# Editing a nanobody against an acidic face of a BACON domain

How does a binder hold a surface crowded with negative charge? The site on this target, a BACON domain-containing protein from Flavobacteriaceae, mixes glutamates and aspartates with aromatic and aliphatic side chains, mostly along β-strands. A partner can pair charges, cover nonpolar patches or hydrogen-bond to the backbone, but burying an acid without a polar partner is costly.

Target sequence: MKKAHLILLIFTAILFSCSSEKVGDWDDNIELTQKEFQFTSSENSVIIKTNKEGWWINNVSLDGEMDYEETENSDGEFLIVVDEFTVEKISSKEIYVEMKSNPTNSDRVLKIGLQNGNYFDGVSITQSAK

Starting nanobody: QVQLVESGGGLVQTGGSLRLSCAASGRTFSIKAMGWFRQAPGKEREFVSSISWSRGAKFYANSVKGRFTISRDNAKNTVYLQMNSLKAEDTAVYYCAAKDSNGIVSRRREDYDYWGQGTQVTVSS

Computed backbone of the complex, before any changes:
């Protein structure tokens, strides 16, 4: 009982520690290389890169107006097209973003949220006013 | 309170094209987004594409991106799915769906409130 109980406790503690997934304390399993982008008011594009795979895009919004939201784990592939922008996951580590010219007198901000398991991250692209 | 009627399904060879339509009637003022799902024999109903009503945001499943195009005509309360480069894997019953809660495009079938009866698409080699 004593040795078997101790071995079981150690093994159980290691398993729970290794399998514990808690909000706000997860390892970065996305590794975005850049999180902030600045565009002029003209049409522009960028390829956003990560060092890890297995993440998916879980939301897309322009100036706080959400166009896309995913509430469950997905396969991570993605294409959304709207008049102001296109967002496409073009590989396991790359997001293509295109923004059309900004005809307004206000900066506009495209936000793209990423998720992998319980880890969340995202990018912001600020496009200047005309 | 919203009725959806699909049309445009049929038999087509691999590499061919079809165009699906879905006309909404009834309380159509409440529609915020529409989309297409499909169900192959023995599989769960899966997301294909959706479009938001106000902004026209178009979202595609990976399996169809680059081959399928969703569009809408708000005046006719109709959504379209242009299907090109069809594969045997595209064989399914295609269902139109509509969402009245918000204009956020979603792949979750649970987010859609109204469903059509479906139209069969069969892709033969």
């Amino acid at each position: 009982m004593k040795k078997a109980h101790l071995i079981l406790l150690i093994f159980t503690a290691i398993l729970f520690s290794c399998s514990s997934e808690k909000v706000g304390d997860w390892d970065d399993n996305i590794e975005l290389t850049q999180k902030e982008f600045q565009f002029t008011s003209s049409e522009n594009s960028v390829i956003i890169k990560t060092n890890k795979e297995g993440w998916w895009i879980n939301n897309v919004s322009l100036d706080g107006e959400m166009d896309y939201e995913e509430t469950e784990n997905s396969d991570g592939e993605f294409l959304i097209v709207v008049d102001e922008f296109t967002v496409e996951k073009i590989s396991s580590k790359e997001i293509y973003v295109e923004m059309k010219s900004n005809p307004t007198n206000s900066d506009r901000v495209l936000k793209i949220g990423l998720q992998n398991g319980n880890y969340f991250d995202g990018v912001s692209i600020t496009q200047s006013a005309k | 309170q919203v009725q959806l009627v699909e049309s445009g399904g049929g038999l087509v060879q691999t590499g061919g094209s079809l165009r699906l339509s879905c006309a909404a009637s009834g309380r159509t003022f409440s529609i915020k987004a529409m989309g297409w799902f499909r169900q192959a024999p023995g599989k769960e109903r899966e997301f294909v594409s959706s479009i938001s009503w106000s902004r026209g945001a178009k979202f595609y499943a990976n399996s169809v991106k680059g081959r399928f195009t969703i569009s809408r005509d708000n005046a006719k309360n109709t959504v379209y799915l242009q299907m090109n480069s069809l594969k045997a894997e595209d064989t399914a019953v295609y269902y139109c769906a509509a969402k009245d809660s918000n204009g956020i495009v979603s792949r979750r079938r649970e987010d859609y409130d109204y469903w059509g009866q479906g139209t069969q698409v069969t892709v033969s080699s």

Numbering runs sequentially along each chain, without an antibody numbering scheme. All structures and binding outcomes here are computed, and none is measured.

Initially, the nanobody's CDR2 and adjoining framework lie along target residues E77 to V82, while CDR3 meets the stretch from target M66 to E77. Each trial edits the template, meaning the best design so far, and is compared with it. Edits are always in the nanobody.

## Trial 1: R55->L and R108->L

Together, R55->L and R108->L appear to impair binding severely. In the template, R55 in CDR2 forms salt bridges with target E65, D67 and E84, and R108 in CDR3 forms one with target E72. Leucine can make none of these, and the variant has no reliable placement. Lost charge pairing is a plausible cause, though neither edit can be blamed individually.

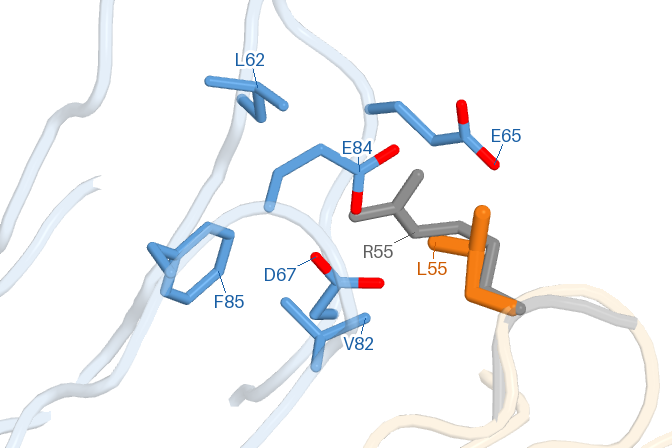
R55->L laid onto the template's pose near target E65, D67 and E84, with the old side chain gray, the new one orange and target residues blue. Throughout, dashed lines are the polar contacts of just the one model drawn; some don't hold up in repeat predictions, and the text doesn't count them.

## Trial 2: R107->Y

With R107->Y, the complex seems more loosely bound in the prediction. This CDR3 arginine makes a salt bridge with target E70 and hydrogen-bonds to target Y68 and the E77 backbone. Tyrosine still rests against target E70 and S74, but hydrogen-bonds to the N73 backbone instead. The pose shifts, suggesting that the arginine helps position this template.

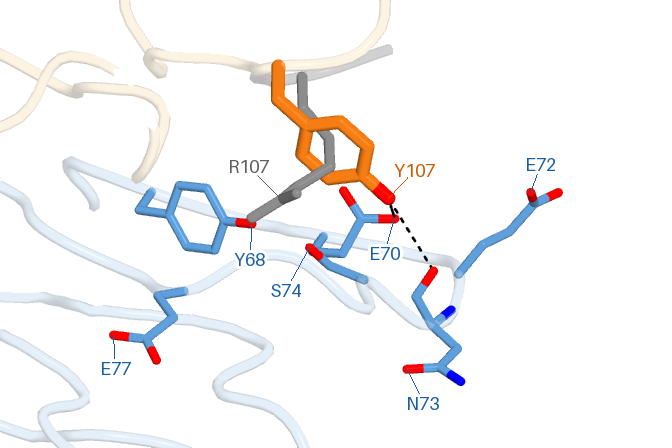
R107->Y beside target Y68, E70, N73, S74 and E77.

## Trial 3: G56->A, F59->Y, R107->Q and R108->K

From what the model says, these four edits likely diminish binding greatly. In CDR2, A56 only grazes target V81, as glycine does, and Y59 keeps phenylalanine's contacts. In CDR3, Q107 has just a hydrogen bond to target S74, K108 touches target E70 without bridging to E72, and V105 loses its backbone bond to target D67. The visible losses cluster in CDR3, although no edit is isolated.

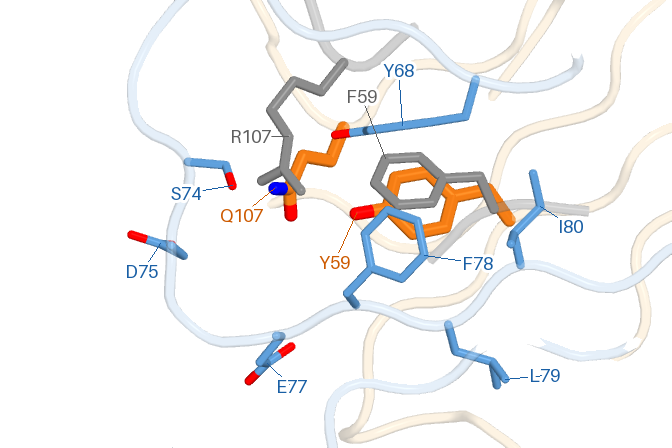
F59->Y and R107->Q with target Y68, S74, F78 and L79.

## Trial 4: S101->H and E110->Q

As a variant of the template, the design with S101->H and E110->Q is predicted to be a stronger binder. Neither CDR3 position touches the target consistently, before or after, so their contacts do not explain the gain. Removing a negative charge may ease the approach to an acidic surface, or the loop may settle differently. Both edits enter the template.

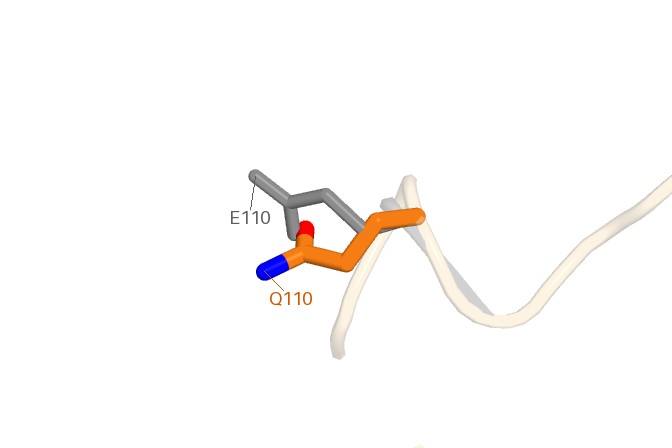
E110->Q, with no target residue close enough to be drawn.

## Trial 5: K99->I, N102->Y, I104->L and R107->V

This variant's affinity is estimated to be far lower than the template's. K99 and N102 have no lasting target contacts, but I104 lies against target M66, Y68 and E69, and R107 now pairs with target D75. The edits remove two positive charges and reshape a nonpolar contact in CDR3. The model cannot place the variant with confidence, leaving the cause unresolved.

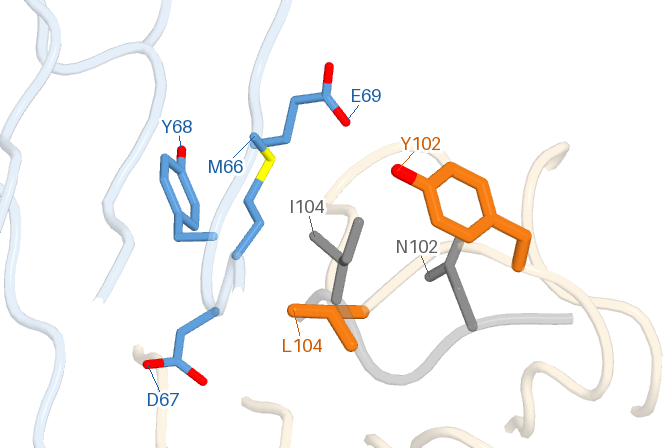
I104->L and N102->Y laid onto the template's pose near target M66, D67, Y68 and E69.

## Trial 6: R107->L and R108->I

The modelled grip of the R107->L, R108->I variant loosens. L107 still touches target S74 but lacks the salt bridge to D75. I108 lies against target E70 and E72, without arginine's hydrogen bond to T71. Hydrocarbon side chains can occupy this space, but probably compensate its acids poorly.

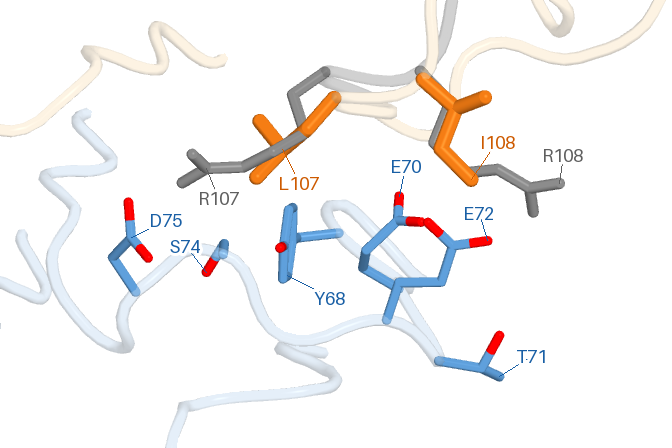
R107->L and R108->I among target E70, T71, E72, S74 and D75.

## Trial 7: F59->L

F59->L appears to improve predicted binding. Phenylalanine at this CDR2 position contacts target Y68, F78 and L79, whereas leucine keeps only the two aromatics. A lost contact does not itself explain a gain, but the smaller, more flexible side chain may fit this nonpolar patch more comfortably. L59 is carried forward.

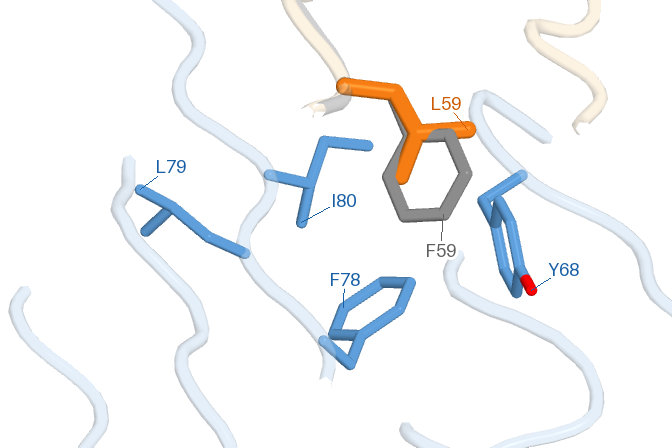
F59->L beside target Y68, F78, L79 and I80.

## Trial 8: K58->T, L59->F, H101->T and I104->Y

With these four edits, the modelled complex seems much more loosely bound. T58 preserves the backbone bond to target V81, and T101, like histidine, has no regular contact. F59 adds contacts with target L79 and I80, while Y104 adds target D67 and a hydrogen bond to E69. However, framework Y60 loses its backbone bond to target L79. The larger rings may gain contacts at the expense of strand pairing.

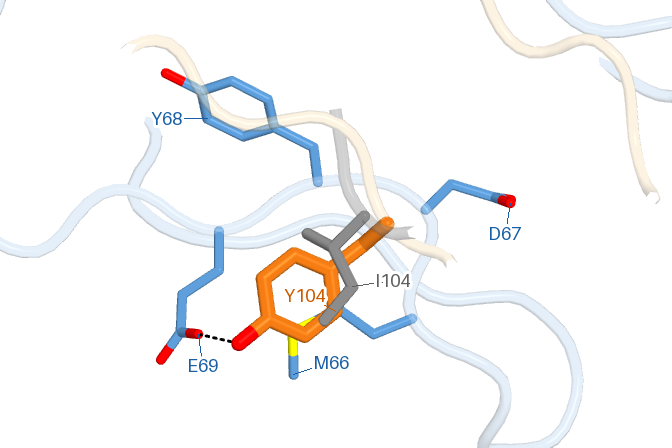
I104->Y against target M66, D67, Y68 and E69.

## Trial 9: F29->D, K32->Y, N102->H and R107->Y

From what the model says, this combination likely enhances binding. Positions 29 and 32 in CDR1 and 102 in CDR3 make no persistent target contact in either design. R107 only brushes the target in this template, whereas Y107 settles against target Y68 and F78 and hydrogen-bonds to the L79 backbone.

Nearby, L59 now reaches target I80, Y60 reaches target V81 and I104 reaches target D67. V105 loses its contacts with target D67 and Y68, and R108 its bond to target T71.

The same tyrosine fares worse in trial 2, where it sits differently and replaces a well-engaged arginine. Context probably matters, perhaps including the room left by L59, but no single edit can take the credit. All four join the template.

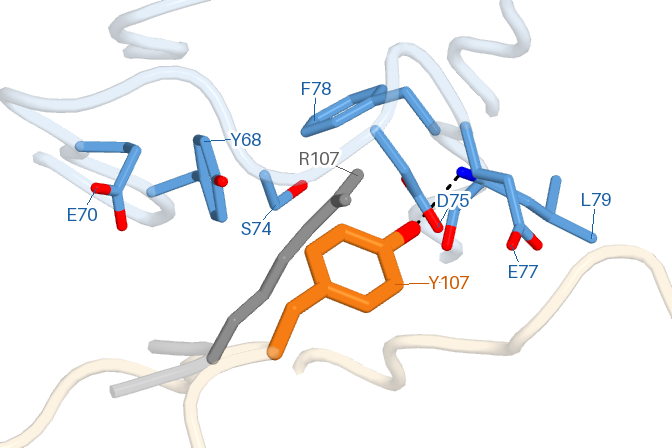
R107->Y with target Y68, E70, F78 and L79.

## Trial 10: L59->F

As a variant of the template, L59->F is expected to be a far weaker binder. Leucine sits against target Y68 and I80, and restoring phenylalanine leaves no dependable pose. Since Y107 also uses target Y68, a second ring may crowd the patch. This single edit reinforces the preference seen in trial 7.

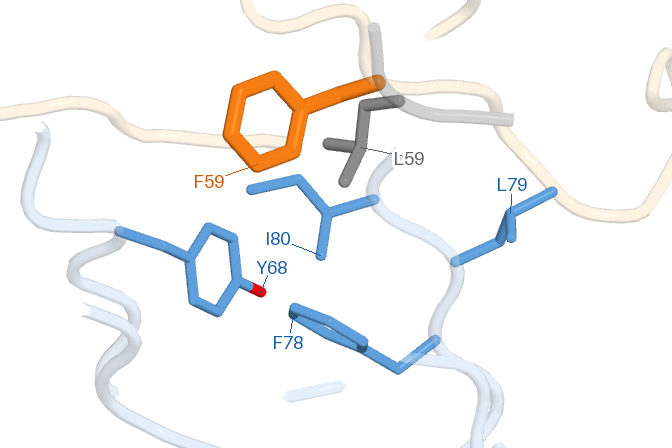
L59->F near target Y68, F78, L79 and I80.

## Trial 11: R55->E

The R55->E variant's affinity is estimated to be much lower than the template's. R55 lies against target E65 and forms salt bridges with D67 and E84. Glutamate would bring a negative charge into that acidic cluster, and the model finds no convincing complex. Lost attraction and added repulsion probably both contribute.

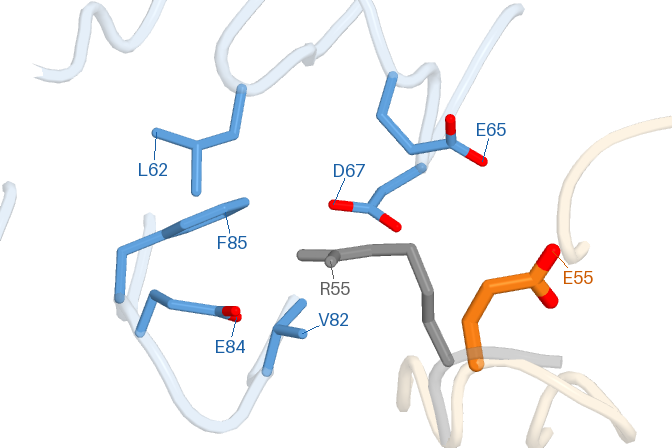
R55->E laid onto the template's pose near target E65, D67 and E84.

## Trial 12: K58->T and Y107->R

The predicted grip of the K58->T, Y107->R variant loosens sharply, and its placement becomes uncertain. K58 bonds to target V81 through its backbone, which threonine also manages in trial 8. Suspicion therefore leans toward losing the Y107 ring from target Y68 and F78, though the edits are not separated.

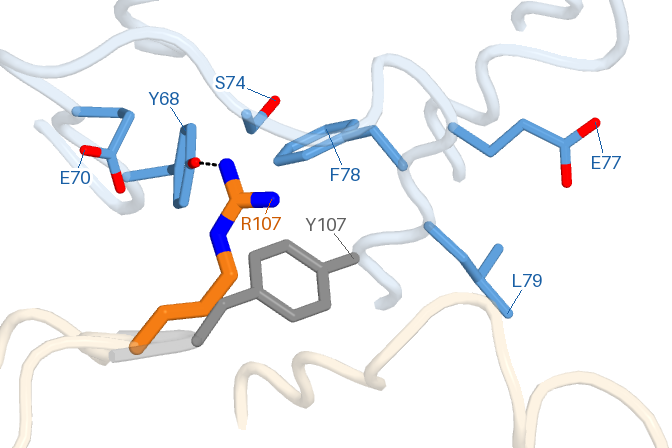
Y107->R near target Y68, E70, F78 and L79.

## Trial 13: L59->V

L59->V appears to impair predicted binding substantially. Valine keeps target Y68 but touches F78 in place of I80. Meanwhile, Y107 gains contact with target E70 and loses both target Y68 and its bond to the L79 backbone. The shorter, β-branched side chain seems to upset its neighbour's seating, so being small and nonpolar is not enough.

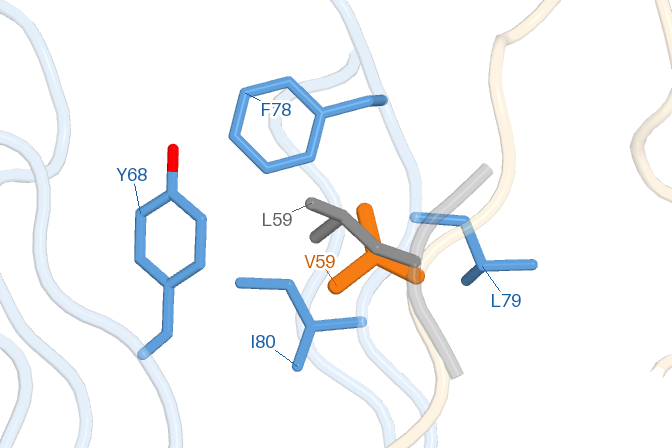
L59->V beside target Y68, F78, L79 and I80.

## Trial 14: A57->V, K58->R, L59->H and Y107->E

With these four edits, the complex seems far more loosely bound, and the model settles on no trustworthy arrangement. V57 adds bulk where alanine touches target D67, and R58 changes a residue that binds through its backbone. H59 and E107 put polar groups where leucine and tyrosine cover target Y68, F78 and I80. That mismatch is a likely contributor, but individual effects are unknown.

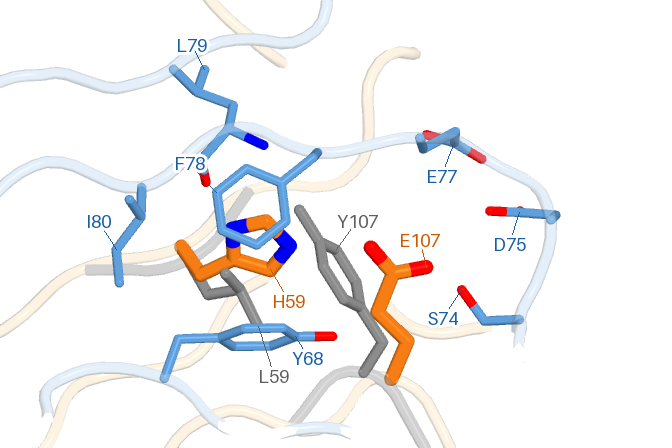
Y107->E and L59->H laid onto the template's pose near target Y68, F78, L79 and I80.

## Trial 15: S106->R

From what the model says, S106->R likely diminishes binding heavily. This CDR3 serine just skims target E70, so arginine might seem a natural partner, yet no well-defined complex emerges. The contacts do not show why. The long side chain may lack room or disturb the loop beside Y107.

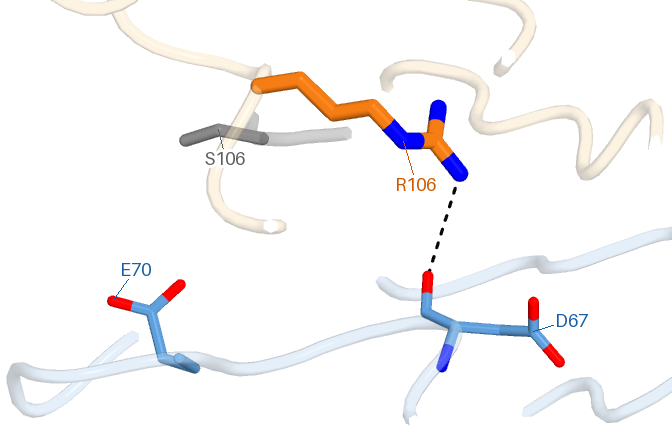
S106->R near target D67 and E70.

## Trial 16: Y107->K

As a variant of the template, Y107->K is predicted to be a weaker binder. Lysine keeps contact with target Y68 and hydrogen-bonds to S74, but gives up target F78 and the L79 backbone without forming a salt bridge. R55, L59 and Y60 also lose contact with target E65, I80 and V81, respectively. In this template, the ring seems more useful than a positive charge.

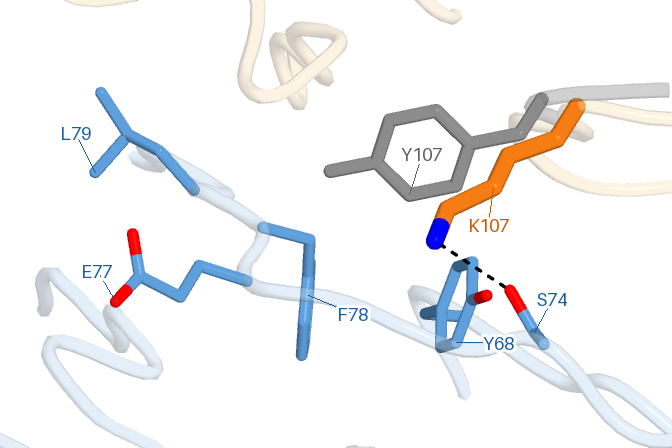
Y107->K with target Y68, S74, F78 and L79.

## Trial 17: L59->F, D100->E, Y107->I and D111->K

This variant's affinity is estimated to be far below the template's. In CDR3, K111 removes an aspartate lying near target E70 but finds no stable partner, and position 100 still has none. F59 adds contact with target D67, and R108 with target E72. However, I107 touches only target S74, Y60 loses target V81 and I104 loses target D67. The changes at 59 and 107 may well mask any benefit from relieving repulsion.

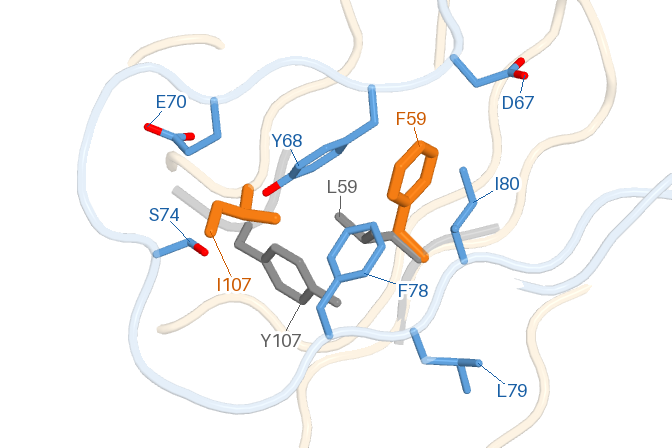
L59->F and Y107->I with target D67, Y68, S74, F78 and I80.

## Trial 18: R55->V and L59->I

The computed grip of the R55->V, L59->I variant loosens markedly, with no credible pose remaining. Valine cannot form the salt bridges to target D67 and E84, and isoleucine brings β-branching to the position against target Y68 and I80. Trials 11 and 13 show both positions to be sensitive, so either edit could be responsible.

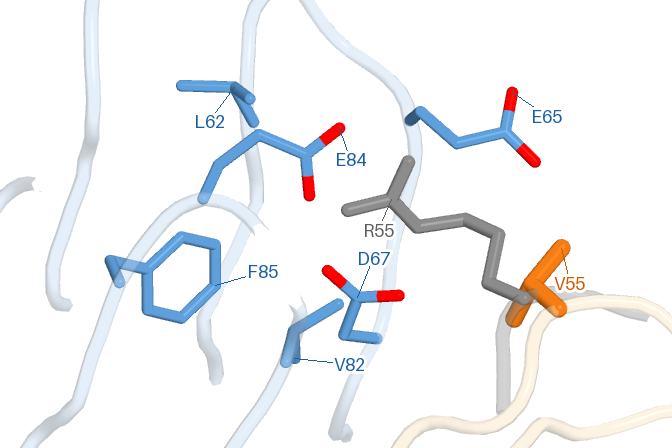
R55->V laid onto the template's pose near target E65, D67, V82 and E84.

## What this target wants from a binder

The best design is the template from trial 9, carrying F29->D, K32->Y, F59->L, S101->H, N102->H, R107->Y and E110->Q. It is predicted to bind far better than the starting nanobody, with a confidently modelled interface.

Final nanobody: QVQLVESGGGLVQTGGSLRLSCAASGRTDSIYAMGWFRQAPGKEREFVSSISWSRGAKLYANSVKGRFTISRDNAKNTVYLQMNSLKAEDTAVYYCAAKDHHGIVSYRRQDYDYWGQGTQVTVSS

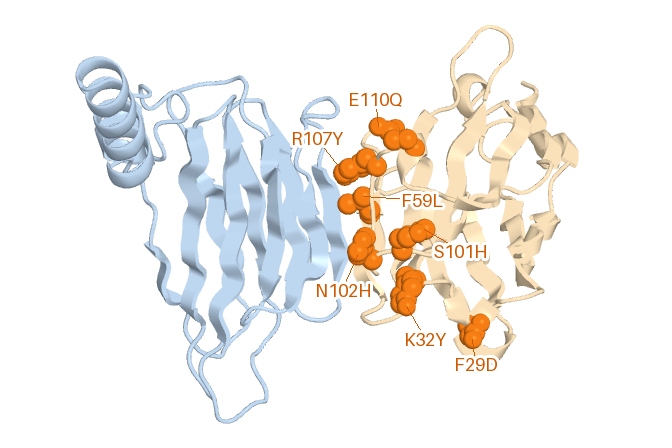
The final complex, with the target pale blue, the nanobody pale orange and side chains that differ from the start as orange spheres.

The predictions favor a fitted nonpolar centre flanked by positive charges. At the centre, leucine at 59 meets target Y68 and I80, while tyrosine at 107 covers target Y68 and F78 and bonds to the L79 backbone. The tyrosine's advantage depends on its surroundings. The aliphatic I104 lies along target M66 to E69, and the backbones of K58 and Y60 pair with target V81 and L79.

Around that centre, the predictions favor keeping arginine at 55 for target D67 and E84, and at 108 for target E70 and E72, although 108 is never edited alone. Framework N62 and K65, both untested, engage target E77 and E88, respectively.

The predictions argue against an acid at 55, phenylalanine or valine at 59, arginine at 106, and replacing the tyrosine at 107 once it is seated. Even on this acidic surface, positive charge seems most useful where it can reach a partner without disturbing the nonpolar centre or the backbone pairing.